A nanobody against the helices and loops of a Mucilaginibacter lysozyme

The site on this Mucilaginibacter lysozyme posed a mixed chemical problem. Its helices offered alanine, leucine and valine side chains, while acidic, basic and hydroxyl groups lay around them. A binder had to cover the nonpolar surface without stranding the polar groups away from water.

The target sequence, possibly one domain of the protein, was: MVKRQRRDAGVWTIGYGSIRYHDGKQVKPGDQLASEVQADALFRNTMGQYEDAVNQAVKVPLTQNQFDALVSFTYNEGTGALQGSTLLVKLNEKNYTEAAAHFLAWDKITDPKTGNKIICDTLVQRRREESQLFLAA

The starting nanobody, 118 residues long, was: QVQLVESGGGLVQAGGSLRLSCAASGSTSGIRLMGWYRQAPGKQRDFLAVISYYGVTLYADSVKGRFTISRDNAKNTAYLQMNSLKVEDTAVYYCAAMTHSEDTFSYWGQGTQVTVSS

Co-folded model of the target and the binder:
Amino acid sequence: MVKRQRRDAGVWTIGYGSIRYHDGKQVKPGDQLASEVQADALFRNTMGQYEDAVNQAVKVPLTQNQFDALVSFTYNEGTGALQGSTLLVKLNEKNYTEAAAHFLAWDKITDPKTGNKIICDTLVQRRREESQLFLAA
Amino acid sequence: QVQLVESGGGLVQAGGSLRLSCAASGSTSGIRLMGWYRQAPGKQRDFLAVISYYGVTLYADSVKGRFTISRDNAKNTAYLQMNSLKVEDTAVYYCAAMTHSEDTFSYWGQGTQVTVSS
Repeated sequence: MVKRQRRDAGVWTIGYGSIRYHDGKQVKPGDQLASEVQADALFRNTMGQYEDAVNQAVKVPLTQNQFDALVSFTYNEGTGALQGSTLLVKLNEKNYTEAAAHFLAWDKITDPKTGNKIICDTLVQRRREESQLFLAA
Repeated sequence: QVQLVESGGGLVQAGGSLRLSCAASGSTSGIRLMGWYRQAPGKQRDFLAVISYYGVTLYADSVKGRFTISRDNAKNTAYLQMNSLKVEDTAVYYCAAMTHSEDTFSYWGQGTQVTVSS
């Protein structure tokens, strides 16, 4: 089975502890990558676990856009969030549009002062963008 | 602890319009998403539209361009404006709500019948 991979190059980053070279060394500020190929390899190495989680959890066909949206969600919320989500349930029923609507449920962070869930505007926008990508053919 | 009551259903000729309302009561301060579904006889319940507290909307392809979801947060009410109705739109229409602590629609209304005649 051909493994699905994320192709959204606009999401890659260089930062402390976020990305590792193929040999396992952490990418540090001031590092220069030798080529676009090297940068893409670092991004894919970092994202591979989330791609694998999506491929293992999803039992129905996905377009590239749908796959990318799910990987973005899973990276941001974690693999456990994907596994336990109503989004995934609806998706595996082939209810693609309803699954897209359930991205919108994931717009909260935990307030460190109170422990309560609060709406995070950055997540509101991210979930909207992910749902729109998911629905774009 | 959220109760939803739909209204505005009825009989309409094809090509006509209807506006459905869904009034929420009870512990409404935590409602994040409100949505509309429908169920035709012998079919599964179909997703139609959703609206977030901040007005983000999403529609099923079958109704996009014809139906418009909106909400009035002060009244805890969602609306479904249905234009260019077709016989295929005949169904029981359900309002649903999702609170801030959930990722699924746990609150449902009793439904309102919409019948589109040719």

All structures and outcomes here came from computational prediction, and none was tested at the bench. Residues are numbered sequentially along each chain rather than by an antibody scheme. A script chose the mutations and applied each trial to the running best, initially the starting design.

Trial 1 made E102S in the binder's CDR3, where Glu102 had no persistent contact with the target. The variant scored level with the running best and was not kept. Ser102 found no lasting partner either, so the lost charge probably mattered little to the interface.

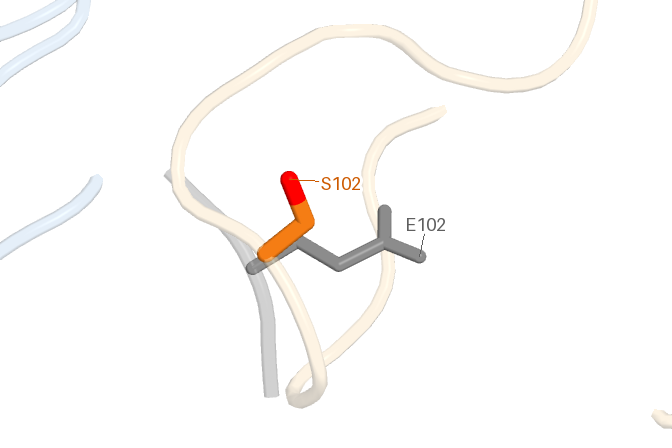
E102S, with no target residue near enough to draw; in the close-ups the old side chain is gray, the new one orange and target residues blue. Throughout, dashed lines are the polar contacts of just the one model drawn; the description keeps to bonds found in a majority of the models.

Trial 2 made T104F in CDR3, replacing a threonine that rested against the target's Thr86. The mutation was predicted to destabilize the complex and was dropped. Phe104 still met Thr86, and the binder's Asp103 gained a backbone hydrogen bond to the target's His102. The ring reached no additional partner, and its bulk may have nudged the loop out of position.

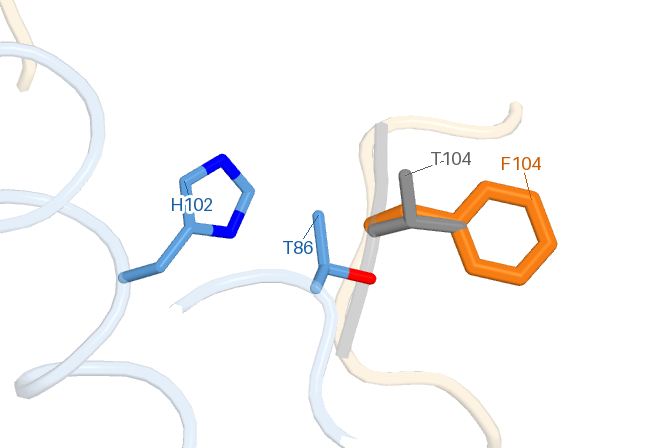
T104F beside the target's Thr86 and His102.

Trial 3 combined Y59F in CDR2 with F105M in CDR3. Tyr59 only grazed the target's Thr97, while Phe105 lay against the target's His102. The pair scored far below the running best and was discarded. Phe59 still grazed Thr97, Met105 hardly reached His102, and the binder's Asp103 again made a backbone hydrogen bond to that histidine. Losing a flat ring against the imidazole was the likelier cost, though the two mutations were not separated.

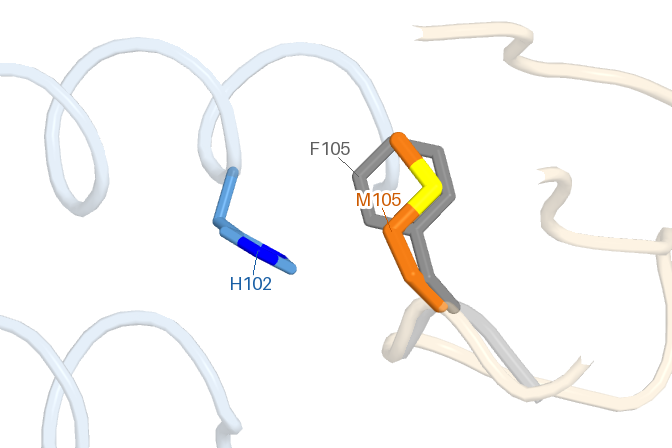
F105M near the target's His102.

Trial 4 paired L58V in CDR2 with M98I in CDR3. Leu58 covered the target's Ala100, Ala101 and Leu135, and Met98 touched its Ala105. Together the mutations were expected to enhance affinity, and this variant became the running best. Val58 kept Ala101 and Leu135 but gave up Ala100, while Ile98 stayed on Ala105. Compact, beta-branched side chains may have fitted these helical surfaces with less loss of freedom, but neither mutation could be credited alone.

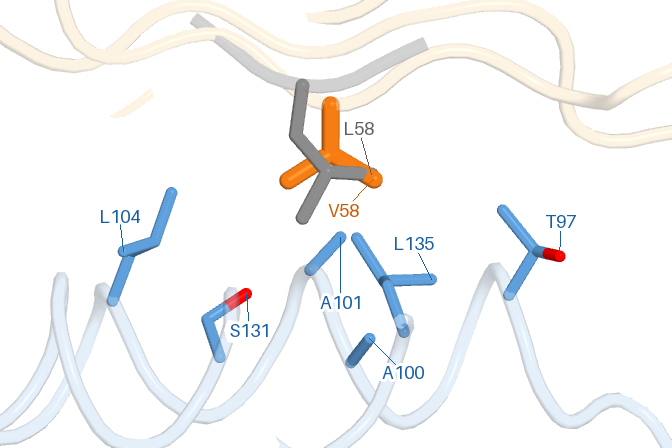
L58V among the target's Thr97, Ala100, Ala101, Leu104, Ser131 and Leu135.

Trial 5 made Y59Q in CDR2 and I98S in CDR3. Tyr59 brushed the target's Thr97, and Ile98 sat on its Ala105. The combination was predicted to destabilize the complex severely and was set aside. Gln59 remained marginal, and Ser98 held no stable contact. A short polar side chain probably left the alanine's methyl group uncovered, although removing the ring at 59 could also have contributed.

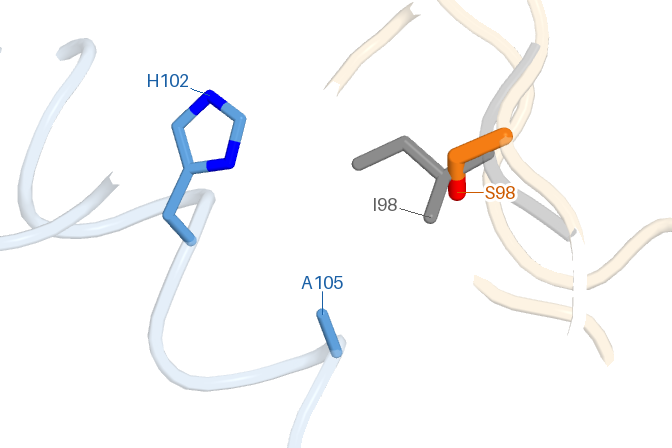
I98S with the target's His102 and Ala105.

Trial 6 made I98R, exchanging the same CDR3 isoleucine on the target's Ala105 for a long, charged side chain. It scored far below the running best, and Ile98 stayed. Arg98 retained Ala105 and added a hydrogen bond to the target's His102. However, the binder's framework Phe47 came away from Ala101, and its Asp103 lost a hydrogen bond to Thr86 and its packing against Trp106. Making room for arginine apparently disturbed more than the new bond repaid.

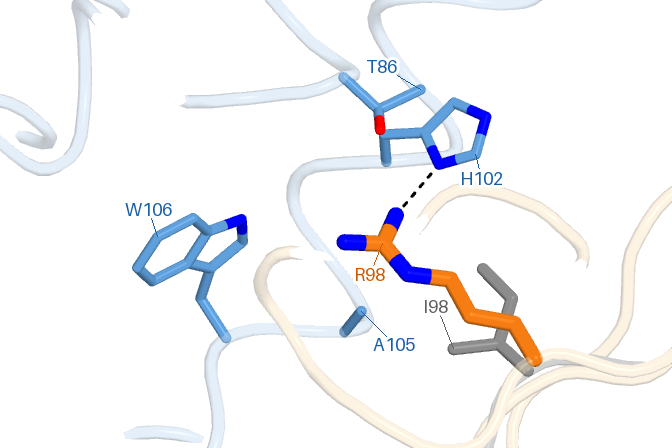
I98R with the target's Thr86, His102, Ala105 and Trp106.

Trial 7 made H100K in CDR3. His100 leaned on the target's Lys108 and shared a backbone hydrogen bond with it. The mutation was predicted to stabilize the complex and was carried into the running best. Lys100 still lay against Lys108, but the hydrogen bond was gone. Lysines can pack through their methylene groups while their charges point toward water, yet the contacts did not explain the gain.

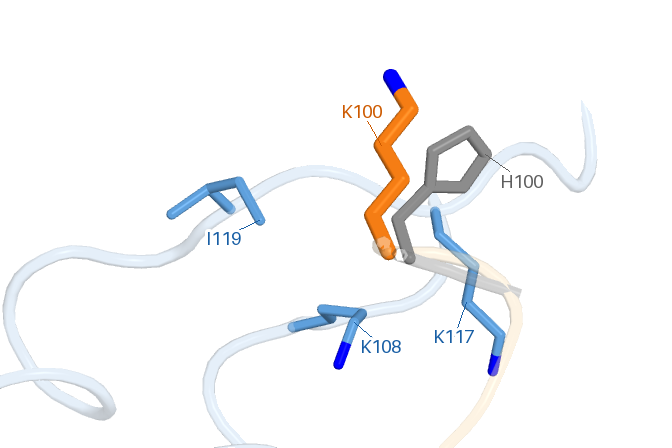
H100K near the target's Lys108, Lys117 and Ile119.

Trial 8 made V58W in CDR2, where valine fitted against the target's Ala101 and Leu135. The variant scored far below the running best and was not retained. No reliable binding arrangement emerged, so the new contacts could not be read. Since both leucine and valine had been accommodated, the indole was probably too large for this space.

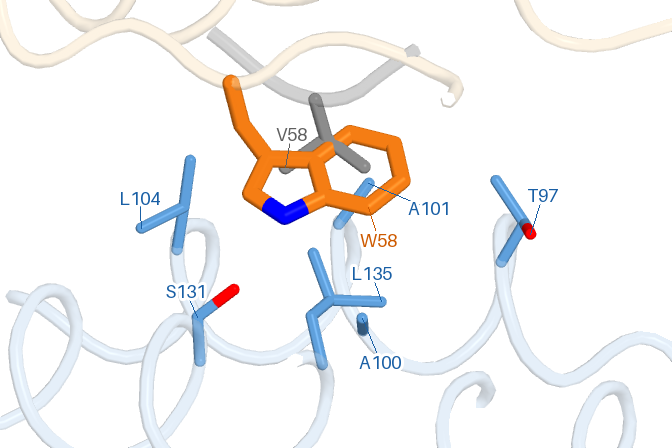
V58W with the target's Thr97, Ala100, Ala101, Leu104, Ser131 and Leu135.

Trial 9 combined S52N in CDR2 with T104E in CDR3. Ser52 just reached the target's Leu104, and the binder's Thr104 rested on the target's Thr86. The pair was expected to reduce affinity and was dropped. Asn52 skimmed the target's Val124, while Glu104 made only faint contact with Thr86 and His102. The backbone bond from the binder's Asp103 to that histidine returned. Trading snug packing for an unpaired charge at 104 was a plausible cause, though not an isolated one.

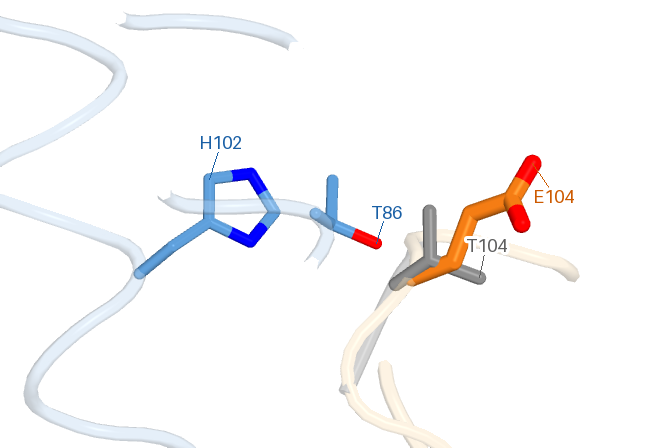
T104E beside the target's Thr86 and His102.

Trial 10 made L33T in CDR1 and S52Q in CDR2. Leu33 covered the target's Leu104 and Ala105, and Ser52 lay at the edge of that same Leu104. This variant was predicted to destabilize the complex substantially and was discarded. Thr33 had no sustained contact, whereas Gln52 packed against Leu104 and hydrogen-bonded to the target's Asp107. The binder's Asp103 also gained its backbone bond to the target's His102, which had so far accompanied only losses. The new polar contacts probably could not replace the leucine's hydrophobic cover, although glutamine may have carried its own cost.

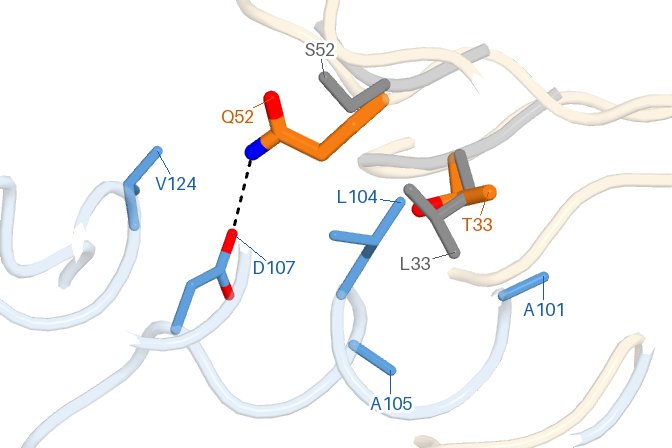
S52Q and L33T with the target's Ala101, Leu104, Ala105, Asp107 and Val124.

Trial 11 repeated E102S on the current running best, in which this CDR3 glutamate brushed the target's Ala105 and Lys108. Predicted affinity was essentially unchanged, and the glutamate stayed. Ser102 only grazed Lys108, consistent with a position on the fringe of the interface.

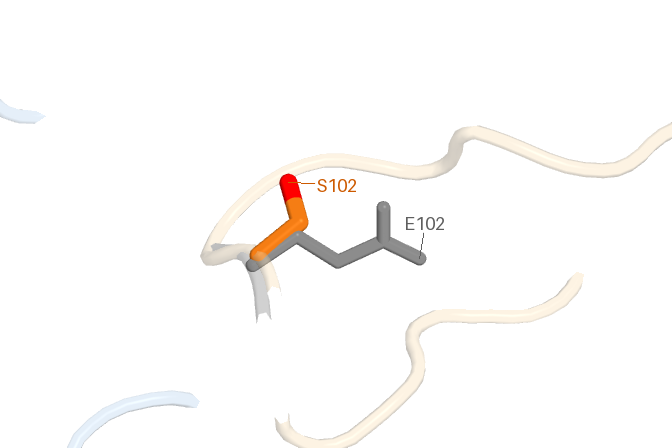
E102S, with no target residue close enough to be shown.

Trial 12 paired R32D in CDR1 with S52N in CDR2. Arg32 formed a salt bridge with the target's Asp107 and lay against its Ile119, while Ser52 skimmed its Leu104. The variant scored above the running best and replaced it. Asp32 kept Ile119 and formed a salt bridge with the target's Lys108, despite sitting near the like charge of Asp107. Asn52 lightly touched the target's Val124. Elsewhere, the binder's Tyr54, Lys100 and Asp103 gained packing against the target's Asp121, Ile119 and Thr86, respectively. With opposite charges adjacent on the target, reversing the charge at 32 could switch partners and perhaps let the loops settle closer. The share due to Asn52 remained unknown.

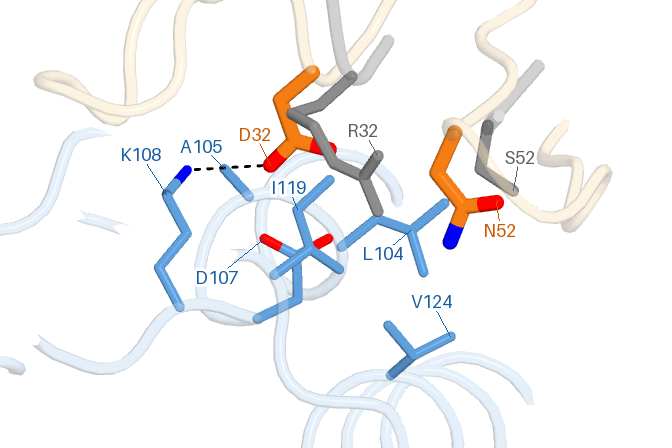
R32D and S52N with the target's Leu104, Ala105, Asp107, Lys108, Ile119 and Val124.

Trial 13 made D32L in CDR1 and Y54F in CDR2. Asp32 paired with the target's Lys108, near Asp107 and against Ile119. Tyr54 contacted the target's Ile119, Val124 and Asp121, hydrogen-bonding to the aspartate. The mutations were expected to reduce affinity sharply and were not kept. Leu32 merely packed on Lys108, and Phe54 retained only Ile119 and Val124. CDR3 contacts also shifted: Ser101 gained hydrogen bonds to the target's Ala105 and Trp106 and packed on the latter, while Ile98 lost Ala105 and Lys100 lost Lys108 and Ile119. Removing the salt bridge and the hydroxyl together probably loosened this side of the interface.

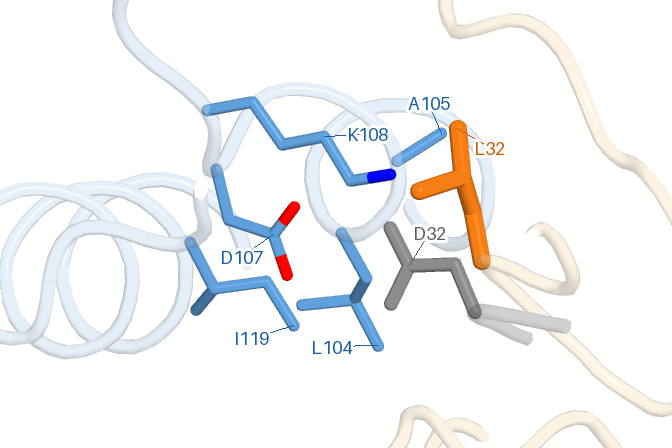
D32L with the target's Leu104, Ala105, Asp107, Lys108 and Ile119.

Trial 14 made T104S, removing a methyl group from the CDR3 threonine that touched the target's Thr86. It scored about even with the running best, which stood. Ser104 preserved the contact, suggesting that a small hydroxyl side chain sufficed where phenylalanine and glutamate had appeared less suitable.

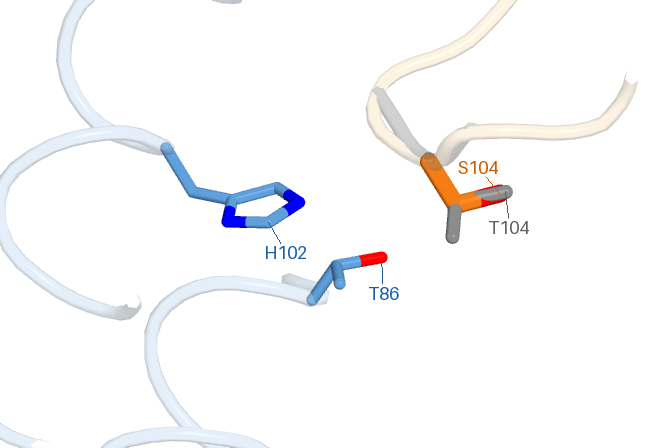
T104S beside the target's Thr86 and His102.

Trial 15 combined D32V in CDR1 with D103W in CDR3. Asp32 held its salt bridge to the target's Lys108 and its contact with Ile119. Asp103 hydrogen-bonded to the target's Thr86 through both backbone and side chain, and packed against Thr86 and Trp106. The pair scored far below the running best and was discarded. The model could not place the binder with confidence. Stripping polar anchors from two loops, while adding a bulky ring, was a likely explanation, but the blame could not be divided.

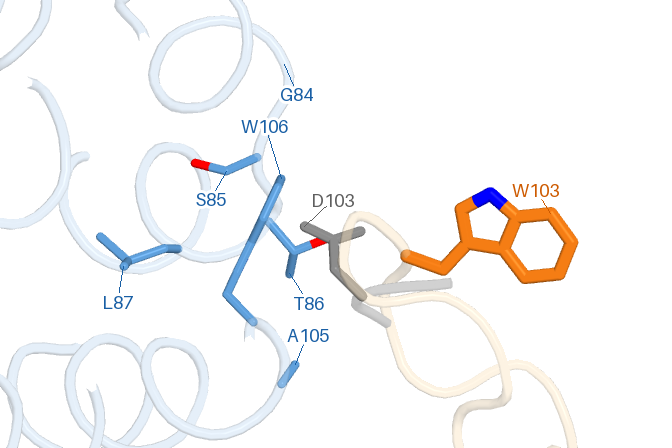
D103W with the target's Gly84, Ser85, Thr86, Leu87, Ala105 and Trp106.

The overall best was the design from trial 12, carrying R32D, S52N, L58V, M98I and H100K. It scored far above the start, and its predicted interface was confident. Its sequence was: QVQLVESGGGLVQAGGSLRLSCAASGSTSGIDLMGWYRQAPGKQRDFLAVINYYGVTVYADSVKGRFTISRDNAKNTAYLQMNSLKVEDTAVYYCAAITKSEDTFSYWGQGTQVTVSS

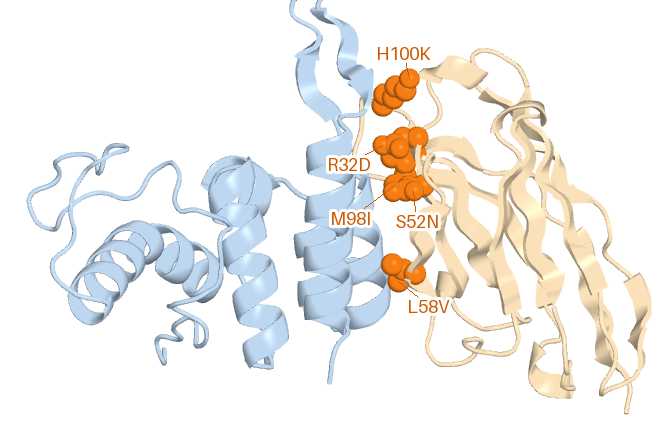
The final complex, with the target pale blue, the binder pale orange and side chains that differ from the start as orange spheres.

For this target, the predictions favored closely fitting hydrophobic side chains over the helices: binder Leu33 on target Leu104 and Ala105, Ile98 on Ala105, Val58 on Ala101 and Leu135, and the Phe105 ring on His102. The binder's Tyr37, Phe47, Val50 and Val56 extended this surface, with Tyr37 hydrogen-bonding to the target's Glu98, but were never varied. Around it, the predictions favored polar groups with specific partners: binder Asp32 with target Lys108, Tyr54 with Asp121, and Asp103 with Thr86. Lysine was preferred to histidine at binder position 100, a small hydroxyl suited 104, and 102 accepted glutamate or serine.

The predictions argued against large aromatics at binder positions 58 and 104 and arginine at 98. On the less certain evidence of paired mutations, they also disfavored small polar residues at 33 and 98, glutamate at 104, losing the ring at 105, and nonpolar replacements at 32, 54 and 103. An added hydrogen bond did not rescue any variant that gave up established hydrophobic packing.